# Toluene monooxygenase and an antibody Fv, edit by edit

The target is toluene monooxygenase from Alphaproteobacteria; the chain used here may be one domain of it: MDSFPLVINFQGDYGMKVMMVDPDTTTIGEVARIAHDELVGVVVKPLPPGTRLVVRRHTDGQPLDDGKTVAAAGLVFLEAVDIVHG

The starting antibody Fv, a heavy chain (HC) and a light chain (LC), each numbered sequentially from its first residue: VH: EVQLVESGGALVQPGRSLRLSCAASGFTLSRSLMHWVRQAPGKGLEWVSGIDSRSSSAGYADSVKGRFTISRDNAKNSLYLQVNSLRAEDTALYYCVKEKVSSLLKHFSYLALAYWGQGTLVTVSS VL: DIVMTQFPLSLPVTPGEPASISCRSSQSRLDDDGSPFLDWYLQKPGQSPQLLIYLASNRDSGVPDRFSGSGSGTDFTLKISRVEAEDVGVYYCMQLGNPLTFGQGTRLEIK

Computed backbone of the complex, before any changes:
Amino acid sequence: MDSFPLVINFQGDYGMKVMMVDPDTTTIGEVARIAHDELVGVVVKPLPPGTRLVVRRHTDGQPLDDGKTVAAAGLVFLEAVDIVHG
Amino acid sequence: EVQLVESGGALVQPGRSLRLSCAASGFTLSRSLMHWVRQAPGKGLEWVSGIDSRSSSAGYADSVKGRFTISRDNAKNSLYLQVNSLRAEDTALYYCVKEKVSSLLKHFSYLALAYWGQGTLVTVSS
Amino acid sequence: DIVMTQFPLSLPVTPGEPASISCRSSQSRLDDDGSPFLDWYLQKPGQSPQLLIYLASNRDSGVPDRFSGSGSGTDFTLKISRVEAEDVGVYYCMQLGNPLTFGQGTRLEIK
Repeated sequence: MDSFPLVINFQGDYGMKVMMVDPDTTTIGEVARIAHDELVGVVVKPLPPGTRLVVRRHTDGQPLDDGKTVAAAGLVFLEAVDIVHG
Repeated sequence: EVQLVESGGALVQPGRSLRLSCAASGFTLSRSLMHWVRQAPGKGLEWVSGIDSRSSSAGYADSVKGRFTISRDNAKNSLYLQVNSLRAEDTALYYCVKEKVSSLLKHFSYLALAYWGQGTLVTVSS
Repeated sequence: DIVMTQFPLSLPVTPGEPASISCRSSQSRLDDDGSPFLDWYLQKPGQSPQLLIYLASNRDSGVPDRFSGSGSGTDFTLKISRVEAEDVGVYYCMQLGNPLTFGQGTRLEIK
């Protein structure tokens, strides 16, 4: 069950949104993919083919490892990440 | 009807500990995002701590990190705040707060602090 | 961390007149395109806070339509089109996040 609120700042969106995830199974790469699939073509303009997405910790701008789960990446309750074109 | 009833506030000396409780009714605590928010006498609101639905992660204000621990007991439908090493500046009315969650998309929601208890008073006299 | 600054801190109003309360978030967040995660709360005398507006502009259930919220980026406004005696209290803006951050409050009084 998706129980963990993560704040998402997706490049090209009007503002941040809360994504509910399972922090023990959802990976950082999956966060980017879910955000892309649900926001692009809805509130964000379609991206050029081959556009790569990078997830960064909002507080320091450091990229997060796509293969880590949300918990393993050290993200905490209502922490913000930025999803940007790489 | 959502109801939140706080208890456990007391007059204590600095350095002591208390456990604040919040008895929840009208909803399932195990599926809820919960917070503690405090208000010093005559002052504004200060967020203290929050906890996710499965208690897998918690957030804390810098002023209380390492001293306060939020927890829940789903069998008792109760939220707790263990408040250790109390200081005069911790004197406040402590509110138990439940999020209102509104779906936007399959994985996206909006959250707001919609349900507040009456508060329990902690007084730390120096 | 984000600092939420409210203006004015004290707002005396004649009944029936409009009121406007401003809230500004600090710019400590990089690449923030503006966040609609700004809520407004009212704490009436002797009461617990109550939610008025969430996501910058959405009224909570039961909130009269004389209350409206607007703004984006770092600047947000709560407006009351015609102040009534029951509107007295302290208004707080709040930005969702870690930490959740409240403004210092705006005390609305009838003059």

Every structure and every change in binding described here is computed; none has been measured.

## HC Leu105Asn

HC Leu105 sits in CDR-H3 and packs against the target's Glu38. Is Leu105Asn a neutral change as far as binding goes?

No, it's predicted to be detrimental, and the template stays as it is. Asn105 makes a hydrogen bond to target Glu38, but the neighboring HC His107 loses its own hydrogen bonds to Glu38 and its backbone pairing with target Met20. The likely reason is that one new polar contact doesn't repay the ones lost next door.

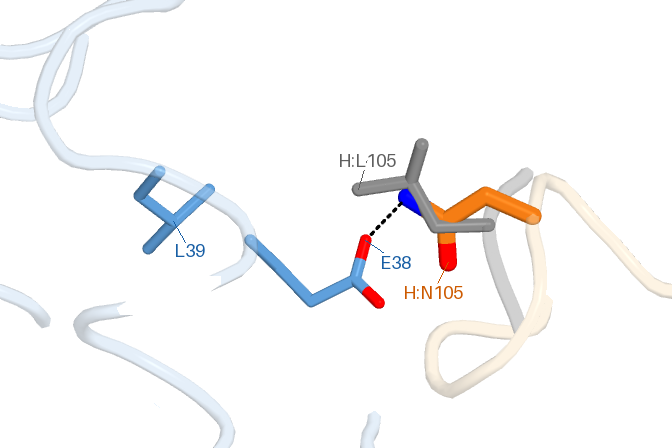
HC Leu105Asn beside target residues Glu38 and Leu39, with the old side chain in gray, the new one in orange and the target in blue. Dashes in these pictures mark polar contacts in a single prediction; only those that persist from model to model count as bonds in the text.

## HC His107Trp

HC His107, also in CDR-H3, is busy. It packs on the target's Ile34 and Glu38, hydrogen-bonds to Glu38 through both side chain and backbone, and pairs backbone to backbone with target Met20. Is binding better after His107Trp, or not?

Not. It's predicted to be worse, so the template is unchanged. Trp107 still packs on Ile34 and Glu38 and keeps its backbone bond to Glu38, but the side-chain bond and the Met20 pairing are gone. A few contacts appear elsewhere, including HC Leu33 on Met20. Tryptophan is probably too bulky to sit as histidine does.

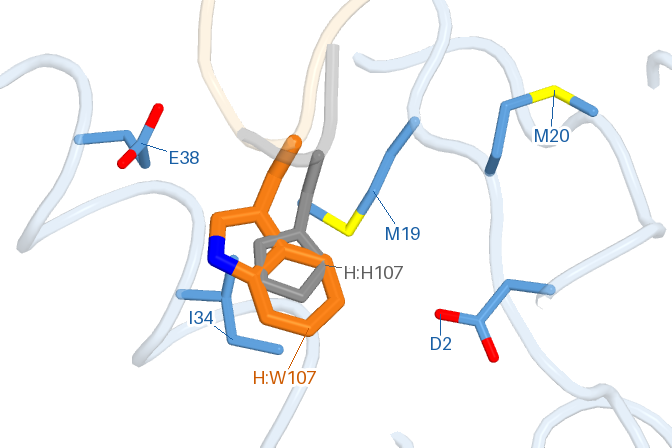
HC His107Trp with target residues Asp2, Met19, Met20, Ile34 and Glu38.

## HC Leu111Gly

HC Leu111 lies near the end of CDR-H3 and packs on the target's Val18. I'm deciding whether to order the Leu111Gly variant of this binder. Does it bind the target better or worse than the template?

Much worse; binding is predicted to drop sharply, and the template stands. The model gives no trustworthy placement for Gly111, so its contacts can't be read. Glycine has no side chain with which to cover Val18, which probably accounts for at least part of the loss.

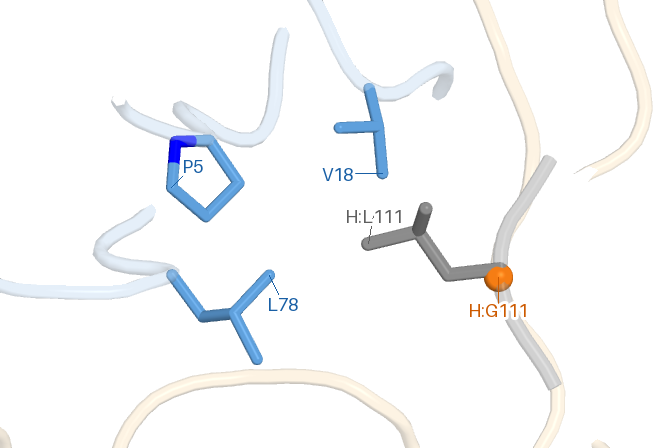
HC Leu111Gly with target residues Pro5, Val18 and Leu78.

## HC Asp52Tyr

HC Asp52, in CDR-H2, packs on the target's Phe77. Does Asp52Tyr make this binder stickier to the target?

No, less sticky, by prediction, and the template is kept. Tyr52 packs on target Ser3 and Phe4 instead of Phe77. HC Arg54 loses its packing on Ser3, and HC Ser57 its hydrogen bond to the backbone of Phe77, while LC Leu100 gains packing on target Leu78. Giving up Phe77, a large aromatic surface, is the likeliest cost.

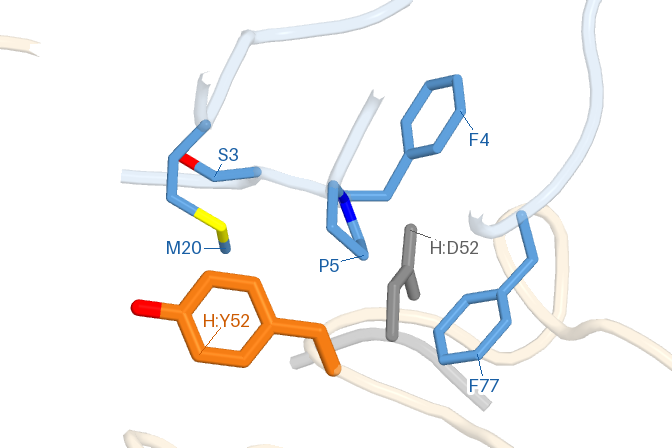
HC Asp52Tyr with target residues Ser3, Phe4, Pro5, Met20 and Phe77.

## HC Lys106Arg and Ser109Pro, LC Phe37Tyr and Asn98Ser

Four edits arrive together. In CDR-H3, HC Lys106 only grazes the target's Glu38, and HC Ser109 pairs backbone to backbone with target Val18. In CDR-L1, LC Phe37 packs on target Met16, Lys17 and Val18. In CDR-L3, LC Asn98 packs on target Leu78, pairs with its backbone, and hydrogen-bonds through its side chain to the backbone of Phe77. Is this set neutral for binding?

No, it's predicted to be detrimental, and none of the four is carried forward. Arg106 still grazes Glu38, and Pro109 packs on target Met20 without the Val18 pairing. Tyr37 keeps only Lys17, and Ser98 hardly meets Leu78. The hydrogen bonds lost at HC 109 and LC 98 may explain the drop, but the trial can't divide the blame.

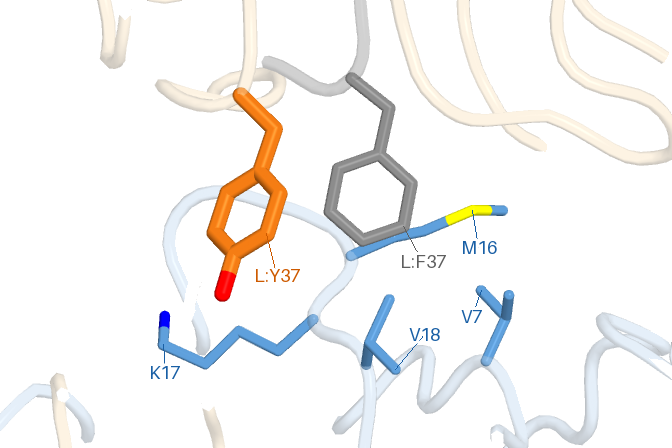
LC Phe37Tyr, one of the four edits, with target residues Val7, Met16, Lys17 and Val18.

## HC Ser57Asn

HC Ser57, in CDR-H2, packs on the target's Phe4, and its side chain hydrogen-bonds to the backbone of target Phe77. Is binding better after Ser57Asn, or not?

Not better; it's predicted to be about the same, and the template keeps its serine. Asn57 still packs on Phe4 but makes no hydrogen bond to Phe77. That bond therefore seems to count for little here.

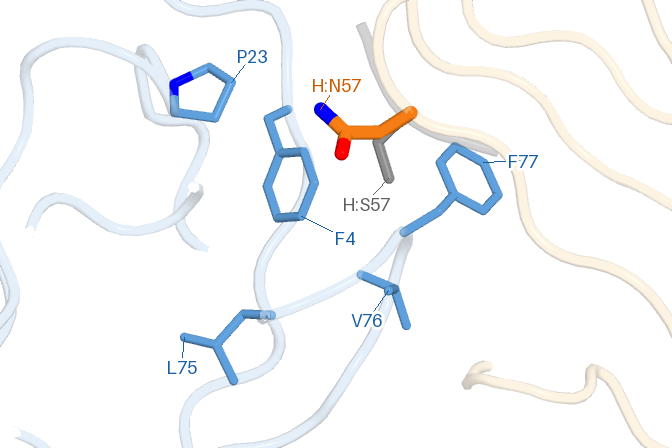
HC Ser57Asn with target residues Phe4, Pro23, Leu75, Val76 and Phe77.

## HC Asp52Ser

Back to HC Asp52, still packed on the target's Phe77. If I'm choosing whether to order the Asp52Ser variant, does it bind better or worse than the template?

Better; binding is predicted to improve, and Ser52 joins the template. The serine keeps Phe77 and adds packing on target Phe4, although HC Ser57 loses its hydrogen bond to the backbone of Phe77. A likely reason is that a small, uncharged side chain suits these two aromatic residues better than a charged aspartate.

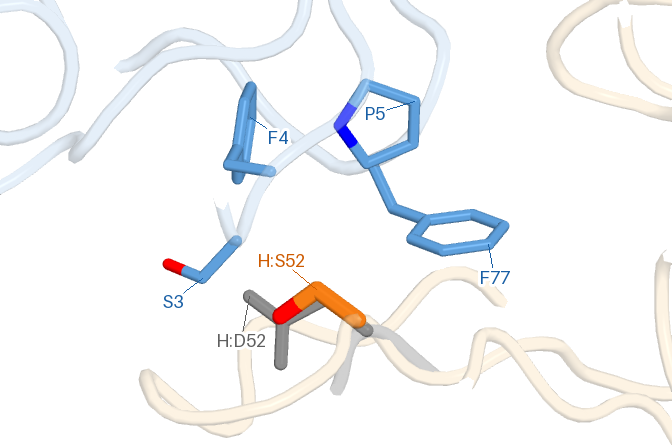
HC Asp52Ser with target residues Ser3, Phe4, Pro5 and Phe77.

## HC Leu33Phe, LC Arg29His, Asp33Asn and Pro36Ser

HC Leu33, in CDR-H1, packs on the target's Pro5. The other three edits are in CDR-L1, where LC Arg29 packs on target Met16, LC Asp33 on Tyr14 and LC Pro36 on Gly15. Do the four together make this binder stickier to the target?

No, far less sticky, the model predicts, and the template doesn't change. Phe33 spreads over target Ser3, Pro5, Met20 and Phe77, yet His29 has no steady contact, and Asn33 and Ser36 only skim the surface. Weaker light-chain contact may outweigh the larger heavy-chain one, though no edit is tested alone.

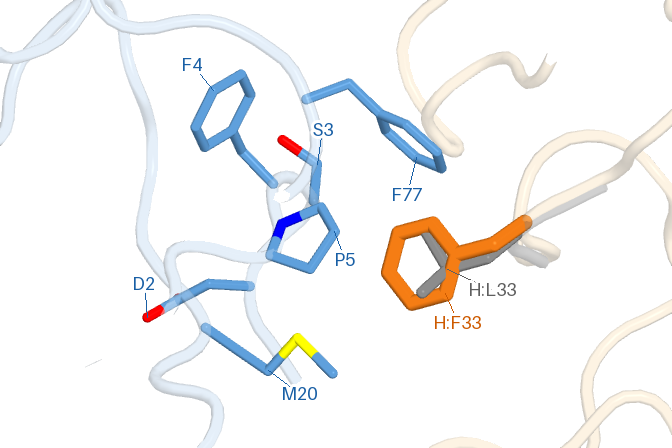
HC Leu33Phe, one of the four edits, with target residues Asp2, Ser3, Phe4, Pro5, Met20 and Phe77.

## HC Leu105Gly

HC Leu105 is still leucine in the template and still packs on the target's Glu38. Is Leu105Gly neutral as far as binding goes?

No, it's predicted to be detrimental, and leucine stays in the template. Gly105 just brushes Glu38. With no side chain, glycine has little to offer at this spot, which is probably the whole story.

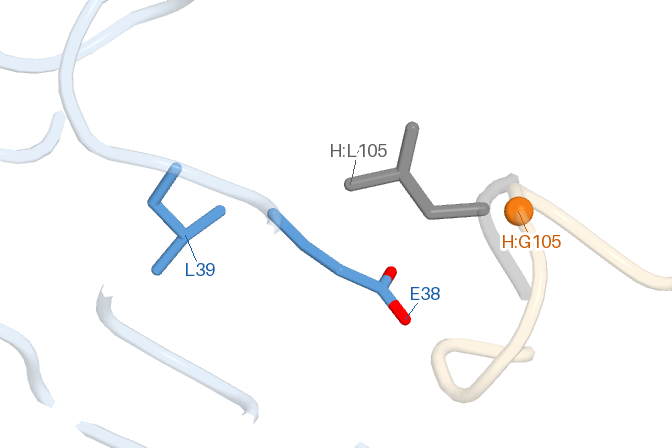
HC Leu105Gly with target residues Glu38 and Leu39.

## LC Asn98Ile

LC Asn98, in CDR-L3, packs on the target's Leu78, and its side chain hydrogen-bonds to the backbone of target Phe77. Is binding better after Asn98Ile, or not?

Not. It's worse, according to the prediction, and the template keeps Asn98. Ile98 makes only loose contact with target Thr59 and Leu78, and HC Ser52 loses its packing on Phe77. Isoleucine's side chain can't form hydrogen bonds, so the link to Phe77 is lost, a likely cause of the drop.

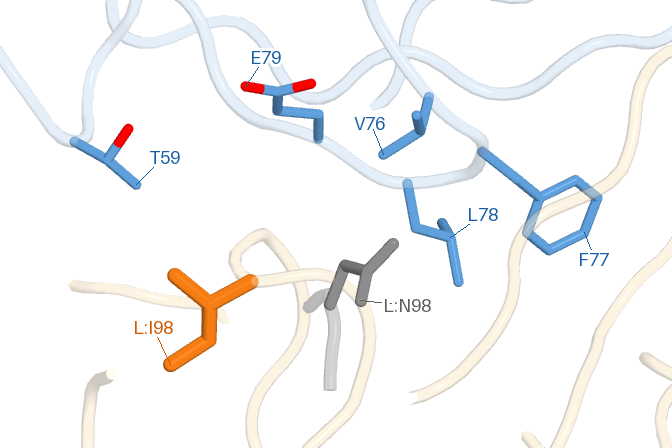
LC Asn98Ile with target residues Thr59, Val76, Phe77, Leu78 and Glu79.

## HC Arg54Asp

HC Arg54, in CDR-H2, does little more than graze the target's Ser3 in the present template, though in the starting design it also forms salt bridges with target Asp22 and Asp24. Would the Arg54Asp variant be worth ordering: does it bind better or worse than the template?

Worse; binding is predicted to drop, and Arg54 remains. The contacts don't explain this, since Asp54 packs on Ser3 and hydrogen-bonds to it, and two further hydrogen bonds appear elsewhere. Charge may: the edit puts a negative side chain near the target's acidic Asp22 and Asp24.

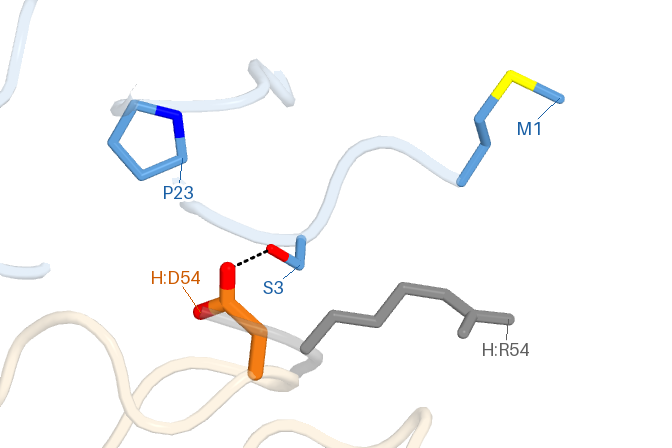
HC Arg54Asp with target residues Met1, Ser3 and Pro23.

## HC Lys106Gln

HC Lys106, in CDR-H3, touches the target through its backbone, which hydrogen-bonds to Glu38. Does Lys106Gln make this binder stickier to the target?

No, about equally sticky, by prediction, and the template keeps its lysine. Gln106 makes the same backbone hydrogen bond. Because the side chain isn't part of that contact, swapping it probably matters little.

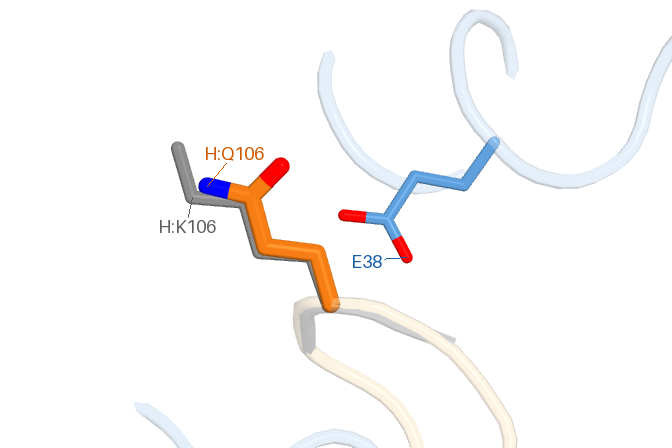
HC Lys106Gln with target residue Glu38.

## LC Phe37Tyr

LC Phe37, in CDR-L1, packs on the target's Val7, Met16, Lys17 and Val18. It has been changed to tyrosine once already, in company; now it changes alone. Is Phe37Tyr a neutral change for binding?

No, it's predicted to be beneficial, and Tyr37 joins the template. The tyrosine's own contacts don't explain the gain, since it packs only on Val18. Help may come from its neighbors: HC Leu104 now packs on target Lys17, and LC Arg29 on target Thr59 and Asp60. The earlier group's loss thus probably lies with its other edits, although the template was different then.

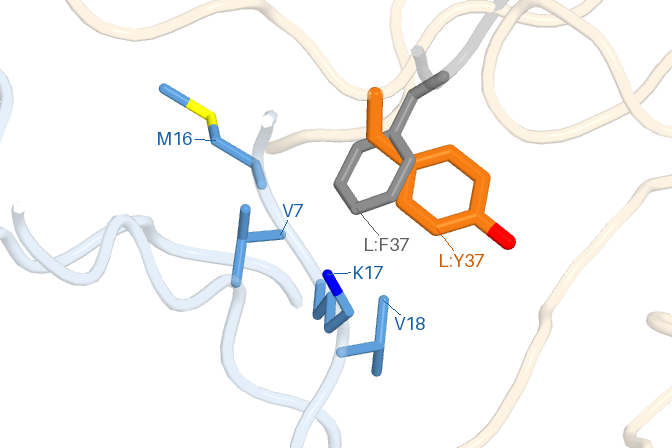
LC Phe37Tyr, made alone, with target residues Val7, Met16, Lys17 and Val18.

## HC Arg54Gln and Phe108Tyr, LC Ser35Arg and Tyr37Val

In this template HC Arg54 forms salt bridges with the target's Asp22 and Asp24 and packs on Pro23. HC Phe108, in CDR-H3, fills a pocket made by target Ile8, Lys17, Val18, Met19, Ala35, Glu38 and Leu39. LC Ser35 pairs backbone to backbone with target Met16, and LC Tyr37 packs on Val18. With all four replaced, is binding better or not?

Not. It's predicted to be far worse, and the template is untouched. Gln54 turns to target Asp2, as do HC Ser52 and Ser53, all through hydrogen bonds. Tyr108 lists the same seven neighbors as before, Arg35 adds target Tyr14, and Val37 packs on Met16 alone. One possible culprit is Tyr108, whose polar hydroxyl enters a mostly greasy pocket, but the trial doesn't isolate it.

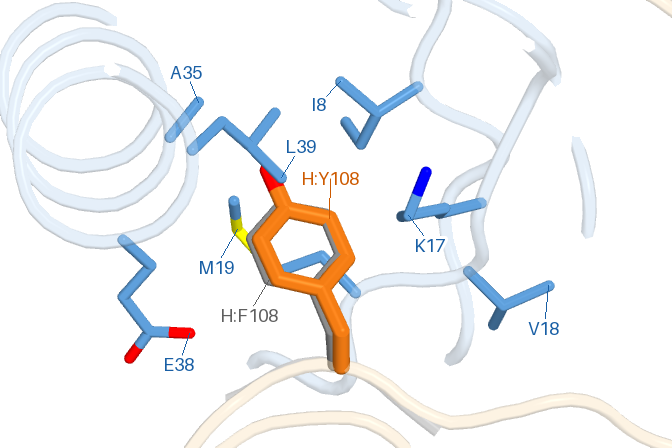
HC Phe108Tyr, one of the four edits, with target residues Ile8, Lys17, Val18, Met19, Ala35, Glu38 and Leu39.

## HC Ser53Thr, LC Arg29Gly, Ser35Gly and Tyr37Trp

HC Ser53, in CDR-H2, hydrogen-bonds to the target's Ser3. LC Arg29 packs on target His58, Thr59, Asp60 and Gly61, hydrogen-bonds to the backbone of His58 and forms a salt bridge with Asp82. LC Ser35 pairs with the backbone of Met16, and LC Tyr37 packs on Val18. Would this four-edit variant bind better or worse than the template?

Worse; binding is predicted to drop, and nothing is carried forward. Thr53 gains hydrogen bonds to target Asp2 and Ser3, and Trp37 packs on Met16 and Lys17. Gly29, however, touches nothing steadily, and Gly35 only skims the surface. Losing arginine's positive charge near acidic Asp82 is a plausible reason, though not a proven one.

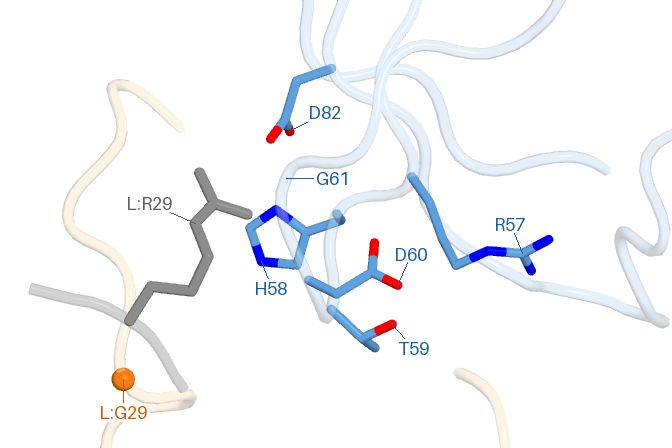
LC Arg29Gly, one of the four edits, with target residues Arg57, His58, Thr59, Asp60, Gly61 and Asp82.

## HC Arg54Thr and Leu105Tyr, LC Asp32Gly and Gly97Pro

HC Arg54 holds its salt bridges to the target's Asp22 and Asp24 and packs on Pro23, while HC Leu105 packs on Glu38. LC Asp32, in CDR-L1, hydrogen-bonds to target His58, and LC Gly97, in CDR-L3, grazes Leu78. Does changing all four make the binder stickier?

Yes, stickier, the model predicts, and all four edits enter the template. Tyr105 packs on target Lys17, Leu39 and Val42, and Pro97 on Val7, Met16 and Ala80. Thr54 and Gly32 give up the polar contacts of the residues they replace. The larger side chains at HC 105 and LC 97 probably more than compensate, but the gain belongs to the group.

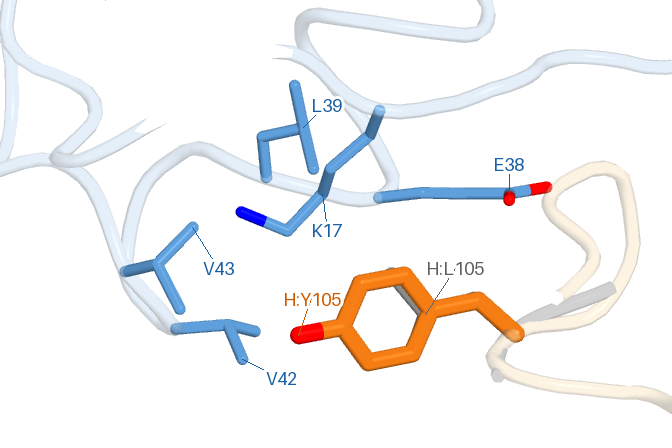
HC Leu105Tyr, one of the four edits, with target residues Lys17, Glu38, Leu39, Val42 and Val43.

## HC Ser52Phe and Ser56Glu, LC Gly34Ile and Pro97Val

HC Ser52 packs on the target's Phe4 and Phe77, while HC Ser56, also in CDR-H2, has no steady contact. LC Gly34, in CDR-L1, makes a backbone hydrogen bond to target Asn9, and LC Pro97 packs on Val7, Met16 and Ala80. Is this set of edits neutral as far as binding goes?

Yes, neutral, by prediction, so the template stays as it is. Phe52 adds target Ser3 and Pro5 to its contacts, and Glu56 still touches nothing. Ile34 packs on Asn9 and Met16 in place of the backbone bond, and Val97 keeps all three of proline's neighbors. Small gains and losses may cancel, but the group can't show which.

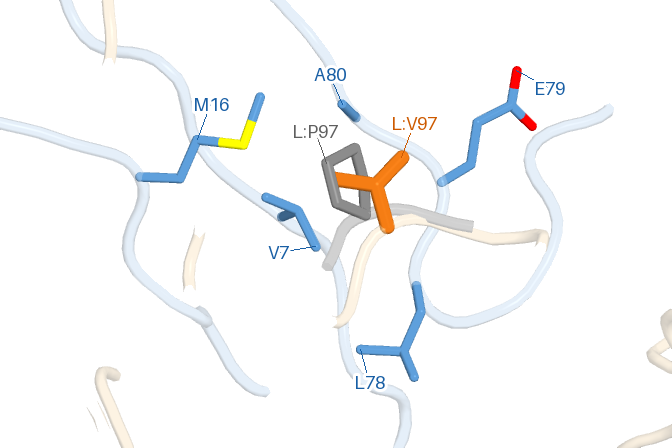
LC Pro97Val, one of the four edits, with target residues Val7, Met16, Leu78, Glu79 and Ala80.

## The best design

Which design comes out ahead? It is the starting antibody with HC Asp52Ser, Arg54Thr and Leu105Tyr, and LC Asp32Gly, Phe37Tyr and Gly97Pro. It is predicted to bind far better than the start: VH: EVQLVESGGALVQPGRSLRLSCAASGFTLSRSLMHWVRQAPGKGLEWVSGISSTSSSAGYADSVKGRFTISRDNAKNSLYLQVNSLRAEDTALYYCVKEKVSSLYKHFSYLALAYWGQGTLVTVSS VL: DIVMTQFPLSLPVTPGEPASISCRSSQSRLDGDGSPYLDWYLQKPGQSPQLLIYLASNRDSGVPDRFSGSGSGTDFTLKISRVEAEDVGVYYCMQLPNPLTFGQGTRLEIK

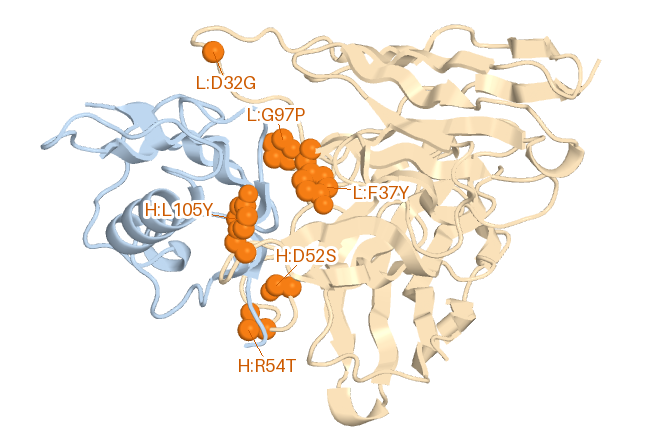
The whole final complex, with the target in pale blue, the binder in pale orange and the side chains that differ from the start as orange spheres.

## What does this target want from a binder?

The predictions favor a CDR-H3 that buries greasy side chains and keeps its hydrogen bonds. HC Phe108 fills the pocket around target Val18 and Leu39, and its one replacement, tyrosine, appears only in a group that does far worse. HC Leu111 should keep a side chain over Val18, as glycine there is very costly. HC His107 suits Glu38 and Met20 better than tryptophan does. At HC 105, asparagine and glycine each do worse than leucine, while tyrosine arrives with a winning group.

Beside target Phe4 and Phe77, HC 52 favors a small, uncharged serine. Tyrosine does worse there, and phenylalanine is tolerated within a neutral group. HC 54 should not be aspartate, near the target's own acids. Threonine there belongs to a group that gains and glutamine to one that loses, so the salt bridges of arginine don't look essential.

On the light chain, Asn98 is worth keeping for its hydrogen bond to the backbone of Phe77. Tyrosine is the best choice seen at LC 37, and proline or valine at LC 97 can pack on Val7, Met16 and Ala80. LC Arg29 may matter too, since both groups that replace it do worse, but neither isolates it.

HC 57 and HC 106 look forgiving: asparagine at the first and glutamine at the second change little. What to avoid, then, is glycine where a CDR-H3 side chain covers the target, extra negative charge near Asp22 and Asp24, and any swap that gives up the hydrogen bonds of HC His107 or LC Asn98.